User: The target is an EF-hand domain-containing protein from Araneus ventricosus.

Target sequence: MDVLYPEESLKAYFRLLDPAGEGFISWEQLKSAMHTMGVKDVDLPIVKSGPVTEQVFVQMCQKHFERIITIKSEKD

Starting nanobody, numbered sequentially: QVQLQESGGGLVQAGGSLRLSCTVSGRTSSNFIMGWFRQAAGKGREFVAAMLWSGGGAYHTDSVKGRFTISKDSAKNTMYLQMNSLKPEDTAVYYCAHQSTSDTPFPEEYIDNWGQGTQVTVSS

Predicted structure:
Amino acid sequence: MDVLYPEESLKAYFRLLDPAGEGFISWEQLKSAMHTMGVKDVDLPIVKSGPVTEQVFVQMCQKHFERIITIKSEKD
Amino acid sequence: QVQLQESGGGLVQAGGSLRLSCTVSGRTSSNFIMGWFRQAAGKGREFVAAMLWSGGGAYHTDSVKGRFTISKDSAKNTMYLQMNSLKPEDTAVYYCAHQSTSDTPFPEEYIDNWGQGTQVTVSS
């Protein structure tokens, strides 16, 4: 059973990854979070140097889940 | 157009400290990121630290965490990099970087503006 991740839920998740409230996480944290949310290994991002902002985190996670929902809708 | 002017580089012994400055001028967005990259001789430019200008949040690469601190003085439109416990492997040209939005990643290829670079040399 797939669950839609609304933007506010993804923002809350980001804040759990960033308890100090700095506004940044690492690419390793992004990759781990996507893996935990069920993104397949082949679809995980390549780790880069530098930080990930909340908006980038949300965009990356939404892109994957929106793609899954679209595929299921089309099959109905 | 944003312009960046760096200063503060120099020669220092291992274990020493330096503070780099980057003065920002020109038009900026309300939601921009400033940062520091460095390039050692014969290597690519690598990320060191970044900060969100409005909120003041910061991120440091693991190899400098606990030793380097990015900060700002909004009244002077100046970003700083305080570098403590310097090691010979910190030797590099340090570049100030500006990105006009926070909705794209902060890797080298998305940087809008660069400073001229300032040499930091750490001797044993």

All structures and binding outcomes here are computed predictions, not measurements.

The first candidate is S100A/S102K/P107D, in the binder's CDR3. Ser102 hydrogen-bonds through its backbone to target Thr53, while Ser100 and Pro107 have no steady contact. Does this impair binding?

Model: No, it improves predicted binding and becomes the working design. Lys102 keeps the bond and rests against target Gln55. Asp107 meets the target's Val47–Gly50 loop, hydrogen-bonding to Ser49 and the backbone of Lys48, Ser49 and Gly50. A carboxylate plausibly suits those backbone amides, though the changes share the credit.

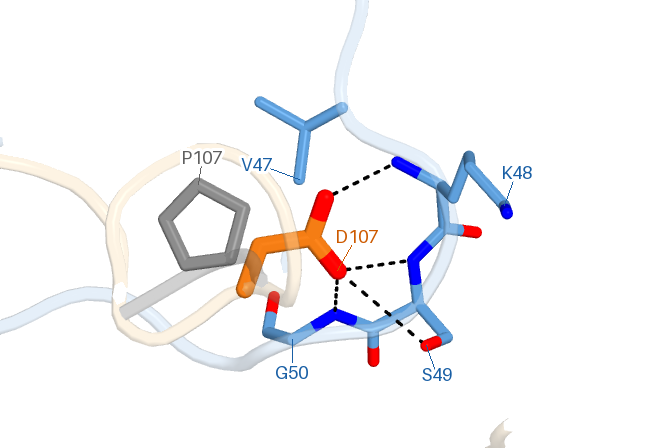
P107D beside target Val47 to Gly50, with the old side chain gray, the new one orange and target residues blue. These views use one predicted model apiece and draw its polar contacts as dashes; the discussion ignores those that don't recur across predictions.

User: Binder Leu52 touches target Phe24, Lys102 touches target Thr53 and Gln55, and Thr101 has no steady partner. Does L52M/T101S/K102S bind more tightly than the working design?

Model: No, less tightly, by prediction. Met52 adds target Gly23 and Thr53, and Ser102 hydrogen-bonds to target Gln55, but binder Asp103 loses target Gln59. That loss may outweigh the gains.

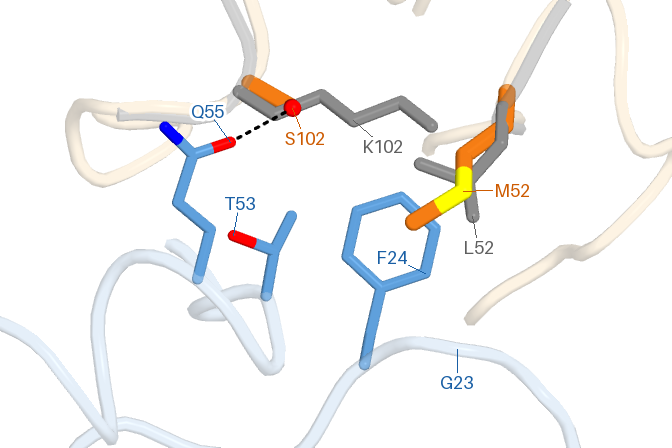
K102S and L52M with target Gly23, Phe24, Thr53 and Gln55.

User: In CDR2, Ala50 touches target Phe24, Gly57 grazes target Glu22 and Phe24, and Tyr59 lies against target Phe24 and Pro51. Evaluate the effect of A50V/G57L/Y59F on affinity.

Model: Predicted affinity decreases sharply, and no reliable complex emerges. Enlarging two small residues may crowd target Phe24, although the lost tyrosine hydroxyl could also matter.

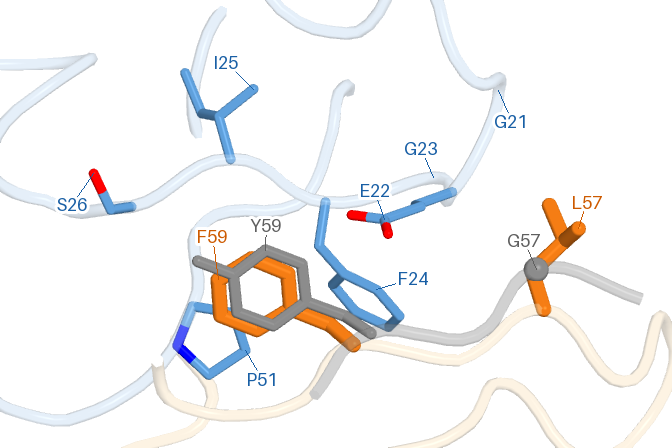
Y59F and G57L with target Gly21 to Ser26 and Pro51.

User: Binder Tyr59 and Phe106 both touch target Pro51, Phe106 also through a backbone hydrogen bond, and Asp107 holds the adjoining loop. Is Y59I/F106L/D107E a gain or a loss?

Model: Seemingly a large loss, with no dependable binding geometry predicted. Removing both aromatic rings around the target's proline is a plausible cause, but no change is isolated.

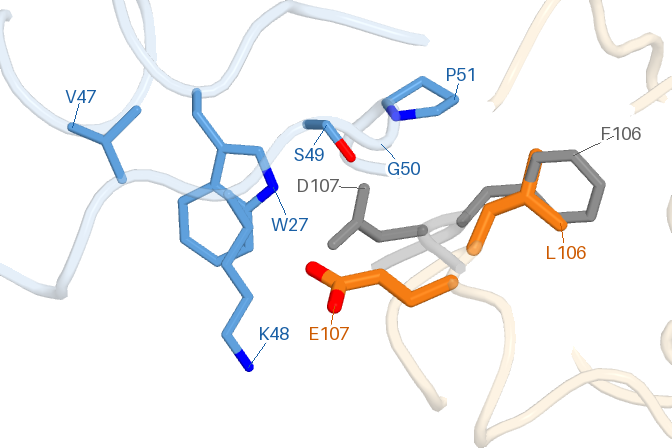
D107E and F106L with target Trp27 and Val47 to Pro51.

User: Binder Gly57 skims target Glu22 and Phe24, and Asp107 bonds to the target's Lys48–Gly50 backbone. Does G57H/D107Y impair binding?

Model: Yes, predicted binding is severely impaired, and the nanobody's placement is uncertain. Tyrosine removes the carboxylate that holds the loop, and either new ring may be too bulky.

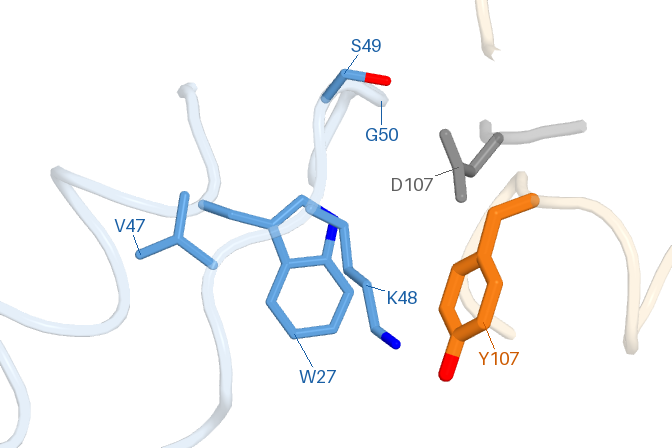
D107Y with target Trp27 and Val47 to Gly50.

User: Ile33 in CDR1 and Leu52 in CDR2 press against target Phe24, with binder Gly57 nearby. Does I33N/L52G/G57N bind more tightly than the working design?

Model: No, it is predicted to bind far less tightly. Its contacts cannot be trusted, but it probably strips hydrophobic cover from the target's phenyl ring.

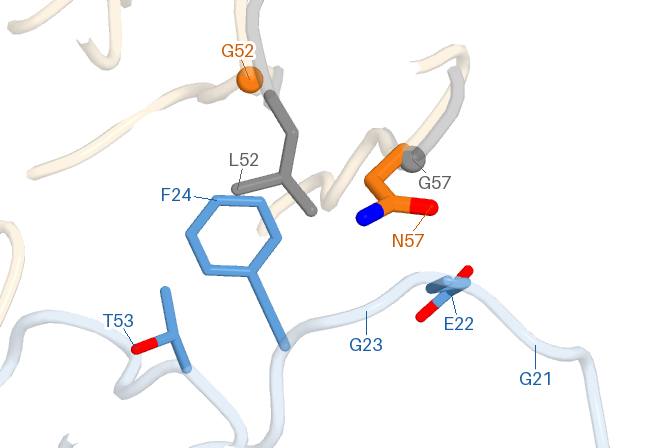
G57N and L52G with target Gly21 to Phe24 and Thr53.

User: Binder Ala100 has no steady contact, while Lys102 meets target Thr53 and Gln55. Evaluate the effect of A100S/K102S, which restores both serines.

Model: Predicted affinity decreases. Ser102 keeps the backbone bond but leaves target Gln55, binder Asp103 shifts from target Gln59 to Gln55, and framework Phe47 loses target Gly50. Both candidates carrying K102S lose the Gln59 contact, so lysine may help position CDR3.

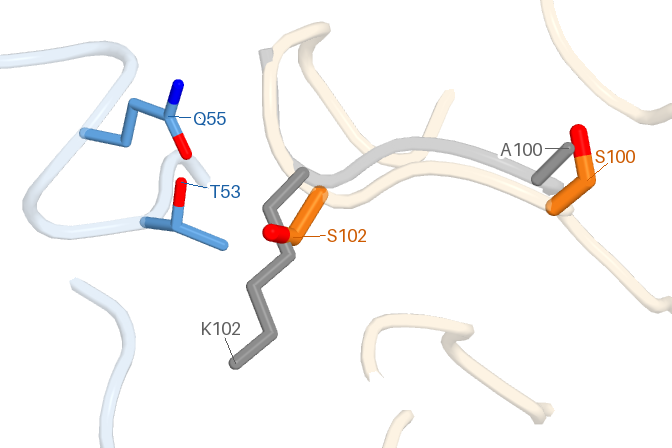
K102S and A100S with target Thr53 and Gln55.

User: Binder Ala50 sits against target Phe24, and Gly57 brushes target Glu22 and Phe24. Is A50L/G57D a gain or a loss, in your view?

Model: Seemingly a heavy loss, as no convincing complex is predicted. Leucine may not fit, and aspartate may repel target Glu22.

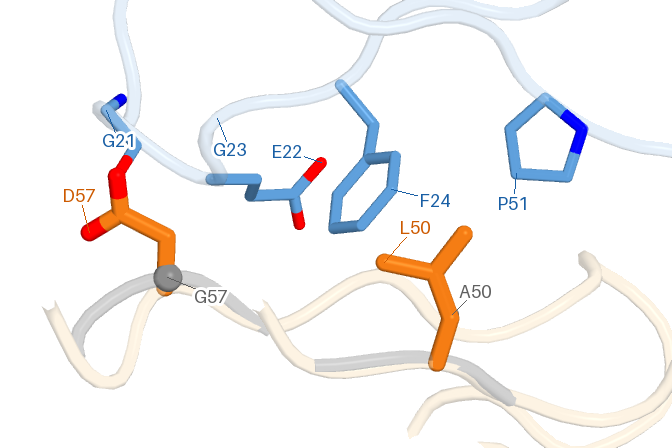
A50L and G57D laid onto the working design's pose, with target Gly21 to Phe24 and Pro51.

User: Binder Leu52 touches target Phe24, Thr104 grazes target Val56, and Tyr110 has no steady partner. Does L52M/T104G/Y110F impair binding?

Model: No, predicted binding is left about the same, and the working design stays. Met52 again adds target Gly23 and Thr53, while Gly104 and Phe110 add nothing. Binder Pro105 gains target Trp27 and Asp107 forms a salt bridge with target Lys48, but Ala50 leaves target Phe24 and Asp103 loses its bond to target Gln59. These shifts may cancel.

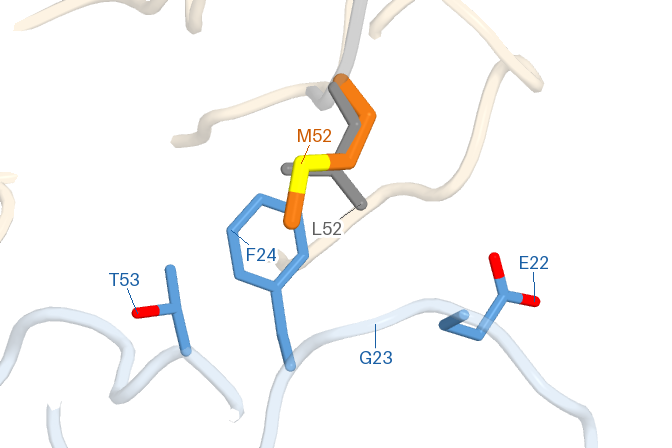
L52M, with the old binder laid onto the new pose, beside target Glu22 to Phe24 and Thr53.

User: In CDR3, Asp103 bonds to target Gln59, Phe106 to target Pro51, and Asp107 to the target's Lys48–Gly50 loop. Does D103I/F106L/D107W bind more tightly than the working design?

Model: No, far less tightly in the prediction, which finds no settled arrangement. Trading two hydrogen-bonding carboxylates for hydrophobic groups probably suits these polar patches poorly.

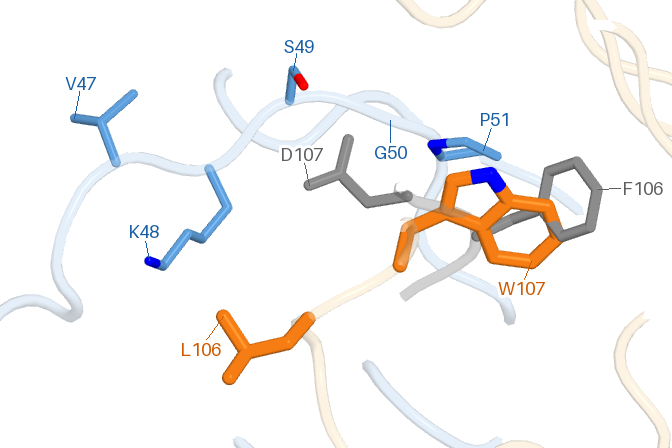
D107W and F106L with target Val47 to Pro51.

User: Binder Ala50 contacts target Phe24, and Asp107 lies along target Val47 to Gly50. Evaluate the effect of A50I/D107W on affinity.

Model: Computed affinity falls steeply, leaving no trustworthy contacts to inspect. Both changes add bulk, and tryptophan presumably cannot replace the acid as a partner for backbone amides.

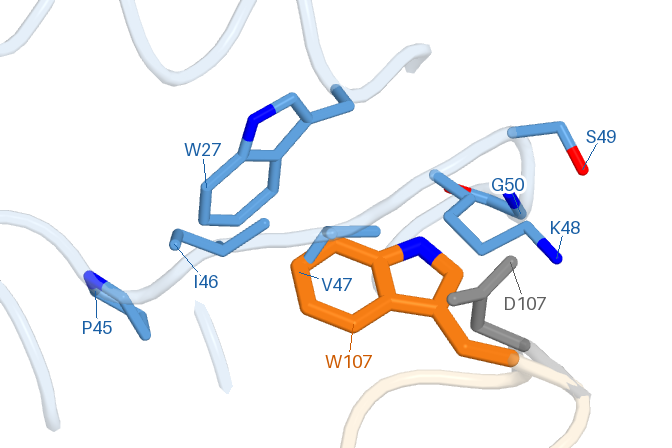
D107W laid onto the working design's pose, with target Trp27 and Pro45 to Gly50.

User: Binder Ile33 and Leu52 flank target Phe24, and Asp103 bonds to target Gln59. Would you call I33Q/L52Y/D103H a gain or a loss?

Model: A large predicted loss, without a well-defined complex. Polar glutamine may be a poor neighbour for the target's ring, though either other change could contribute.

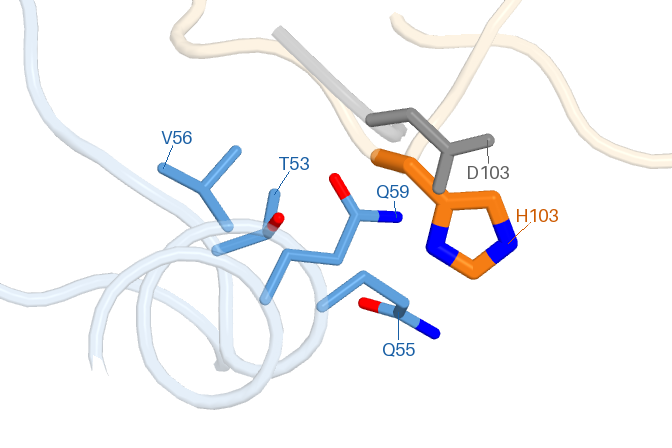
D103H laid onto the working design's pose, with target Thr53, Gln55, Val56 and Gln59.

User: Binder Ile33 leans on target Phe24, while Glu109 only just reaches target Ile46. Does I33F/E109I impair binding?

Model: Yes, modelled binding is greatly impaired, and the docking is unreliable. Hydrophobicity alone may not suffice at binder position 33, where shape could count too, but losing Glu109 cannot be ruled out as the cause.

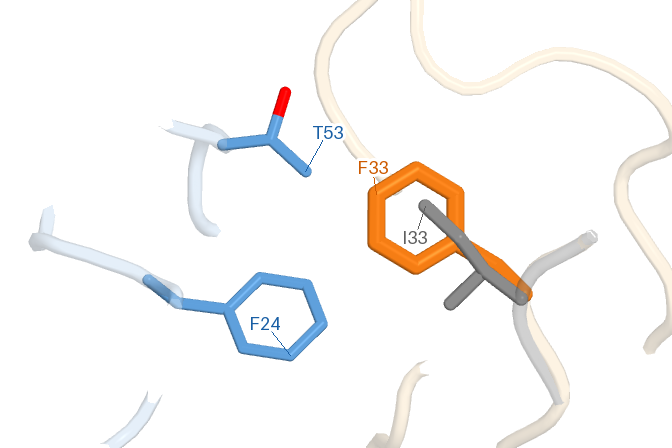
I33F laid onto the working design's pose, with target Phe24 and Thr53.

User: Binder Ala50 touches target Phe24, and Phe106 holds target Pro51 by packing and a backbone hydrogen bond. Does A50Y/F106P bind more tightly than the working design?

Model: No, it is expected to bind much less tightly. Both new residues touch target Phe24 and Pro51, and Pro106 also reaches target Thr53, but the backbone bond disappears, consistent with proline having no amide hydrogen. Binder Ile33 loses target Phe24, perhaps through crowding, and Asp103 loses target Gln59.

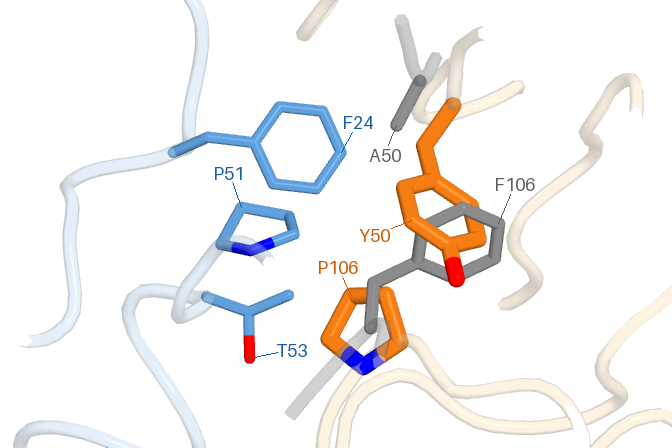
F106P and A50Y with target Phe24, Pro51 and Thr53.

User: Binder Leu52 rests on target Phe24, and Thr104 skims target Val56. Evaluate the effect of L52F/T104I on affinity.

Model: Predicted affinity increases, making this the working design. Phe52 spans target Gly23, Phe24 and Thr53, while Ile104 still only skims Val56. Binder Gly57 gains a backbone bond with target Glu22 and Pro105 meets target Trp27, although Ala50 leaves target Phe24 and Asp103 loses its bond to target Gln59. Methionine at 52 reaches the same residues without a gain, so the rigid ring may fit better, or Ile104 may help.

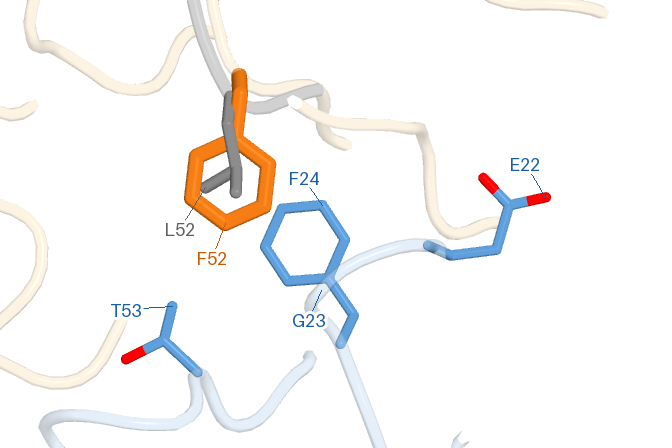
L52F with target Glu22 to Phe24 and Thr53.

User: Binder Ile33 touches target Phe24, and Tyr59 covers target Phe24, Ser26 and Pro51. Is I33H/Y59L a gain or a loss?

Model: Seemingly a major loss, with no credible placement predicted. Leucine probably cannot bridge the two target loops as tyrosine does, and histidine makes a hydrophobic contact more polar.

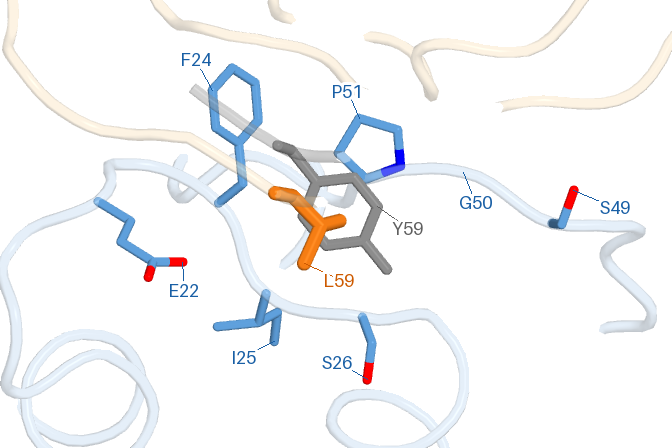
Y59L with target Glu22, Phe24 to Ser26 and Ser49 to Pro51.

User: Binder Phe52 contacts target Gly23, Phe24 and Thr53, Gly57 bonds to target Glu22, and Asp103 now grazes target Gln55, Val56 and Gln59. Does F52Y/G57D/D103Q impair binding?

Model: Yes, predicted binding suffers badly, and no clear pose emerges. Every candidate replacing Gly57 fares poorly, suggesting a need for glycine's size or flexibility, though other changes always accompany it.

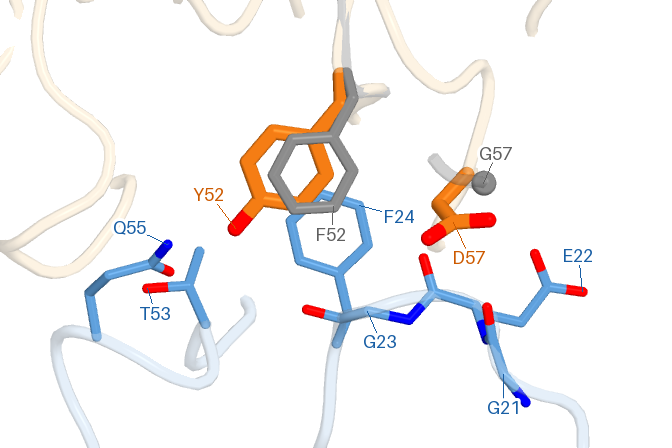
F52Y and G57D laid onto the working design's pose, with target Gly21 to Phe24, Thr53 and Gln55.

User: Binder Phe52 lies over target Gly23, Phe24 and Thr53, and Asp107 now forms a salt bridge with target Lys48. Does F52H/D107E bind more tightly than the working design?

Model: Yes, more tightly by prediction, and both changes are kept. His52 touches target Gly23 and Phe24 and hydrogen-bonds to the Gly23 backbone. Glu107 stays against target Lys48, trading the salt bridge for a bond to the target's Gly50 backbone. The backbone of binder Asp103 bonds to target Gln59, while Lys102 leaves target Gln55. Histidine may help by combining a flat ring with a polar group, but its share is not isolated.

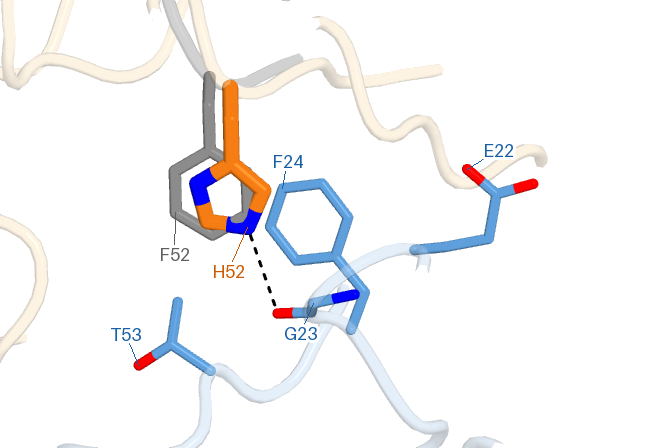
F52H with target Glu22 to Phe24 and Thr53.

User: Which design is best overall?

Model: The one carrying L52H/S100A/S102K/T104I/P107E, predicted to bind far better than the start and with a confidently modelled interface: QVQLQESGGGLVQAGGSLRLSCTVSGRTSSNFIMGWFRQAAGKGREFVAAMHWSGGGAYHTDSVKGRFTISKDSAKNTMYLQMNSLKPEDTAVYYCAHQATKDIPFEEEYIDNWGQGTQVTVSS

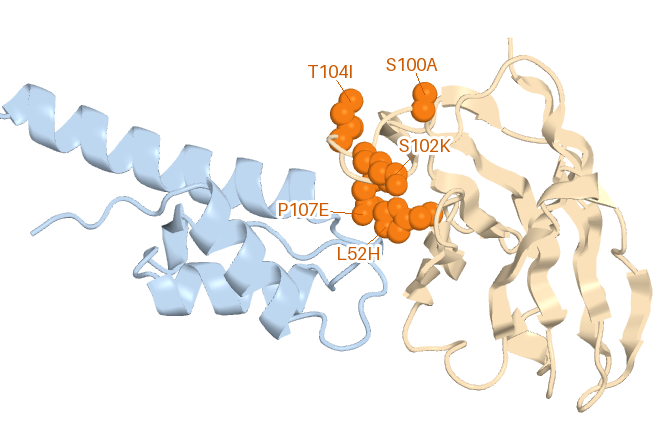
The whole final complex, with the target pale blue, the binder pale orange and side chains that differ from the start as orange spheres.

User: What does this target want from a binder?

Model: The predictions favor a close hydrophobic fit around target Phe24 and Pro51, supplied by the binder's aliphatic Ile33 and aromatic Phe47, Tyr59 and Phe106, with Pro105 against target Trp27 and Val56. At binder position 52 they favor histidine or phenylalanine.

Around that core, they favor an acid at binder position 107 for the target's Lys48–Gly50 loop, lysine over serine at 102, and backbone hydrogen bonds from binder Ala58, Lys102 and Asp103 to target Glu22, Thr53 and Gln59, respectively.

Because the changes come in groups, the cautions are inferences. On the binder, the predictions favor keeping Ala50 and Gly57 small, and they argue against replacing Ile33, removing the rings at 59 and 106, or putting a bulky aromatic at 107.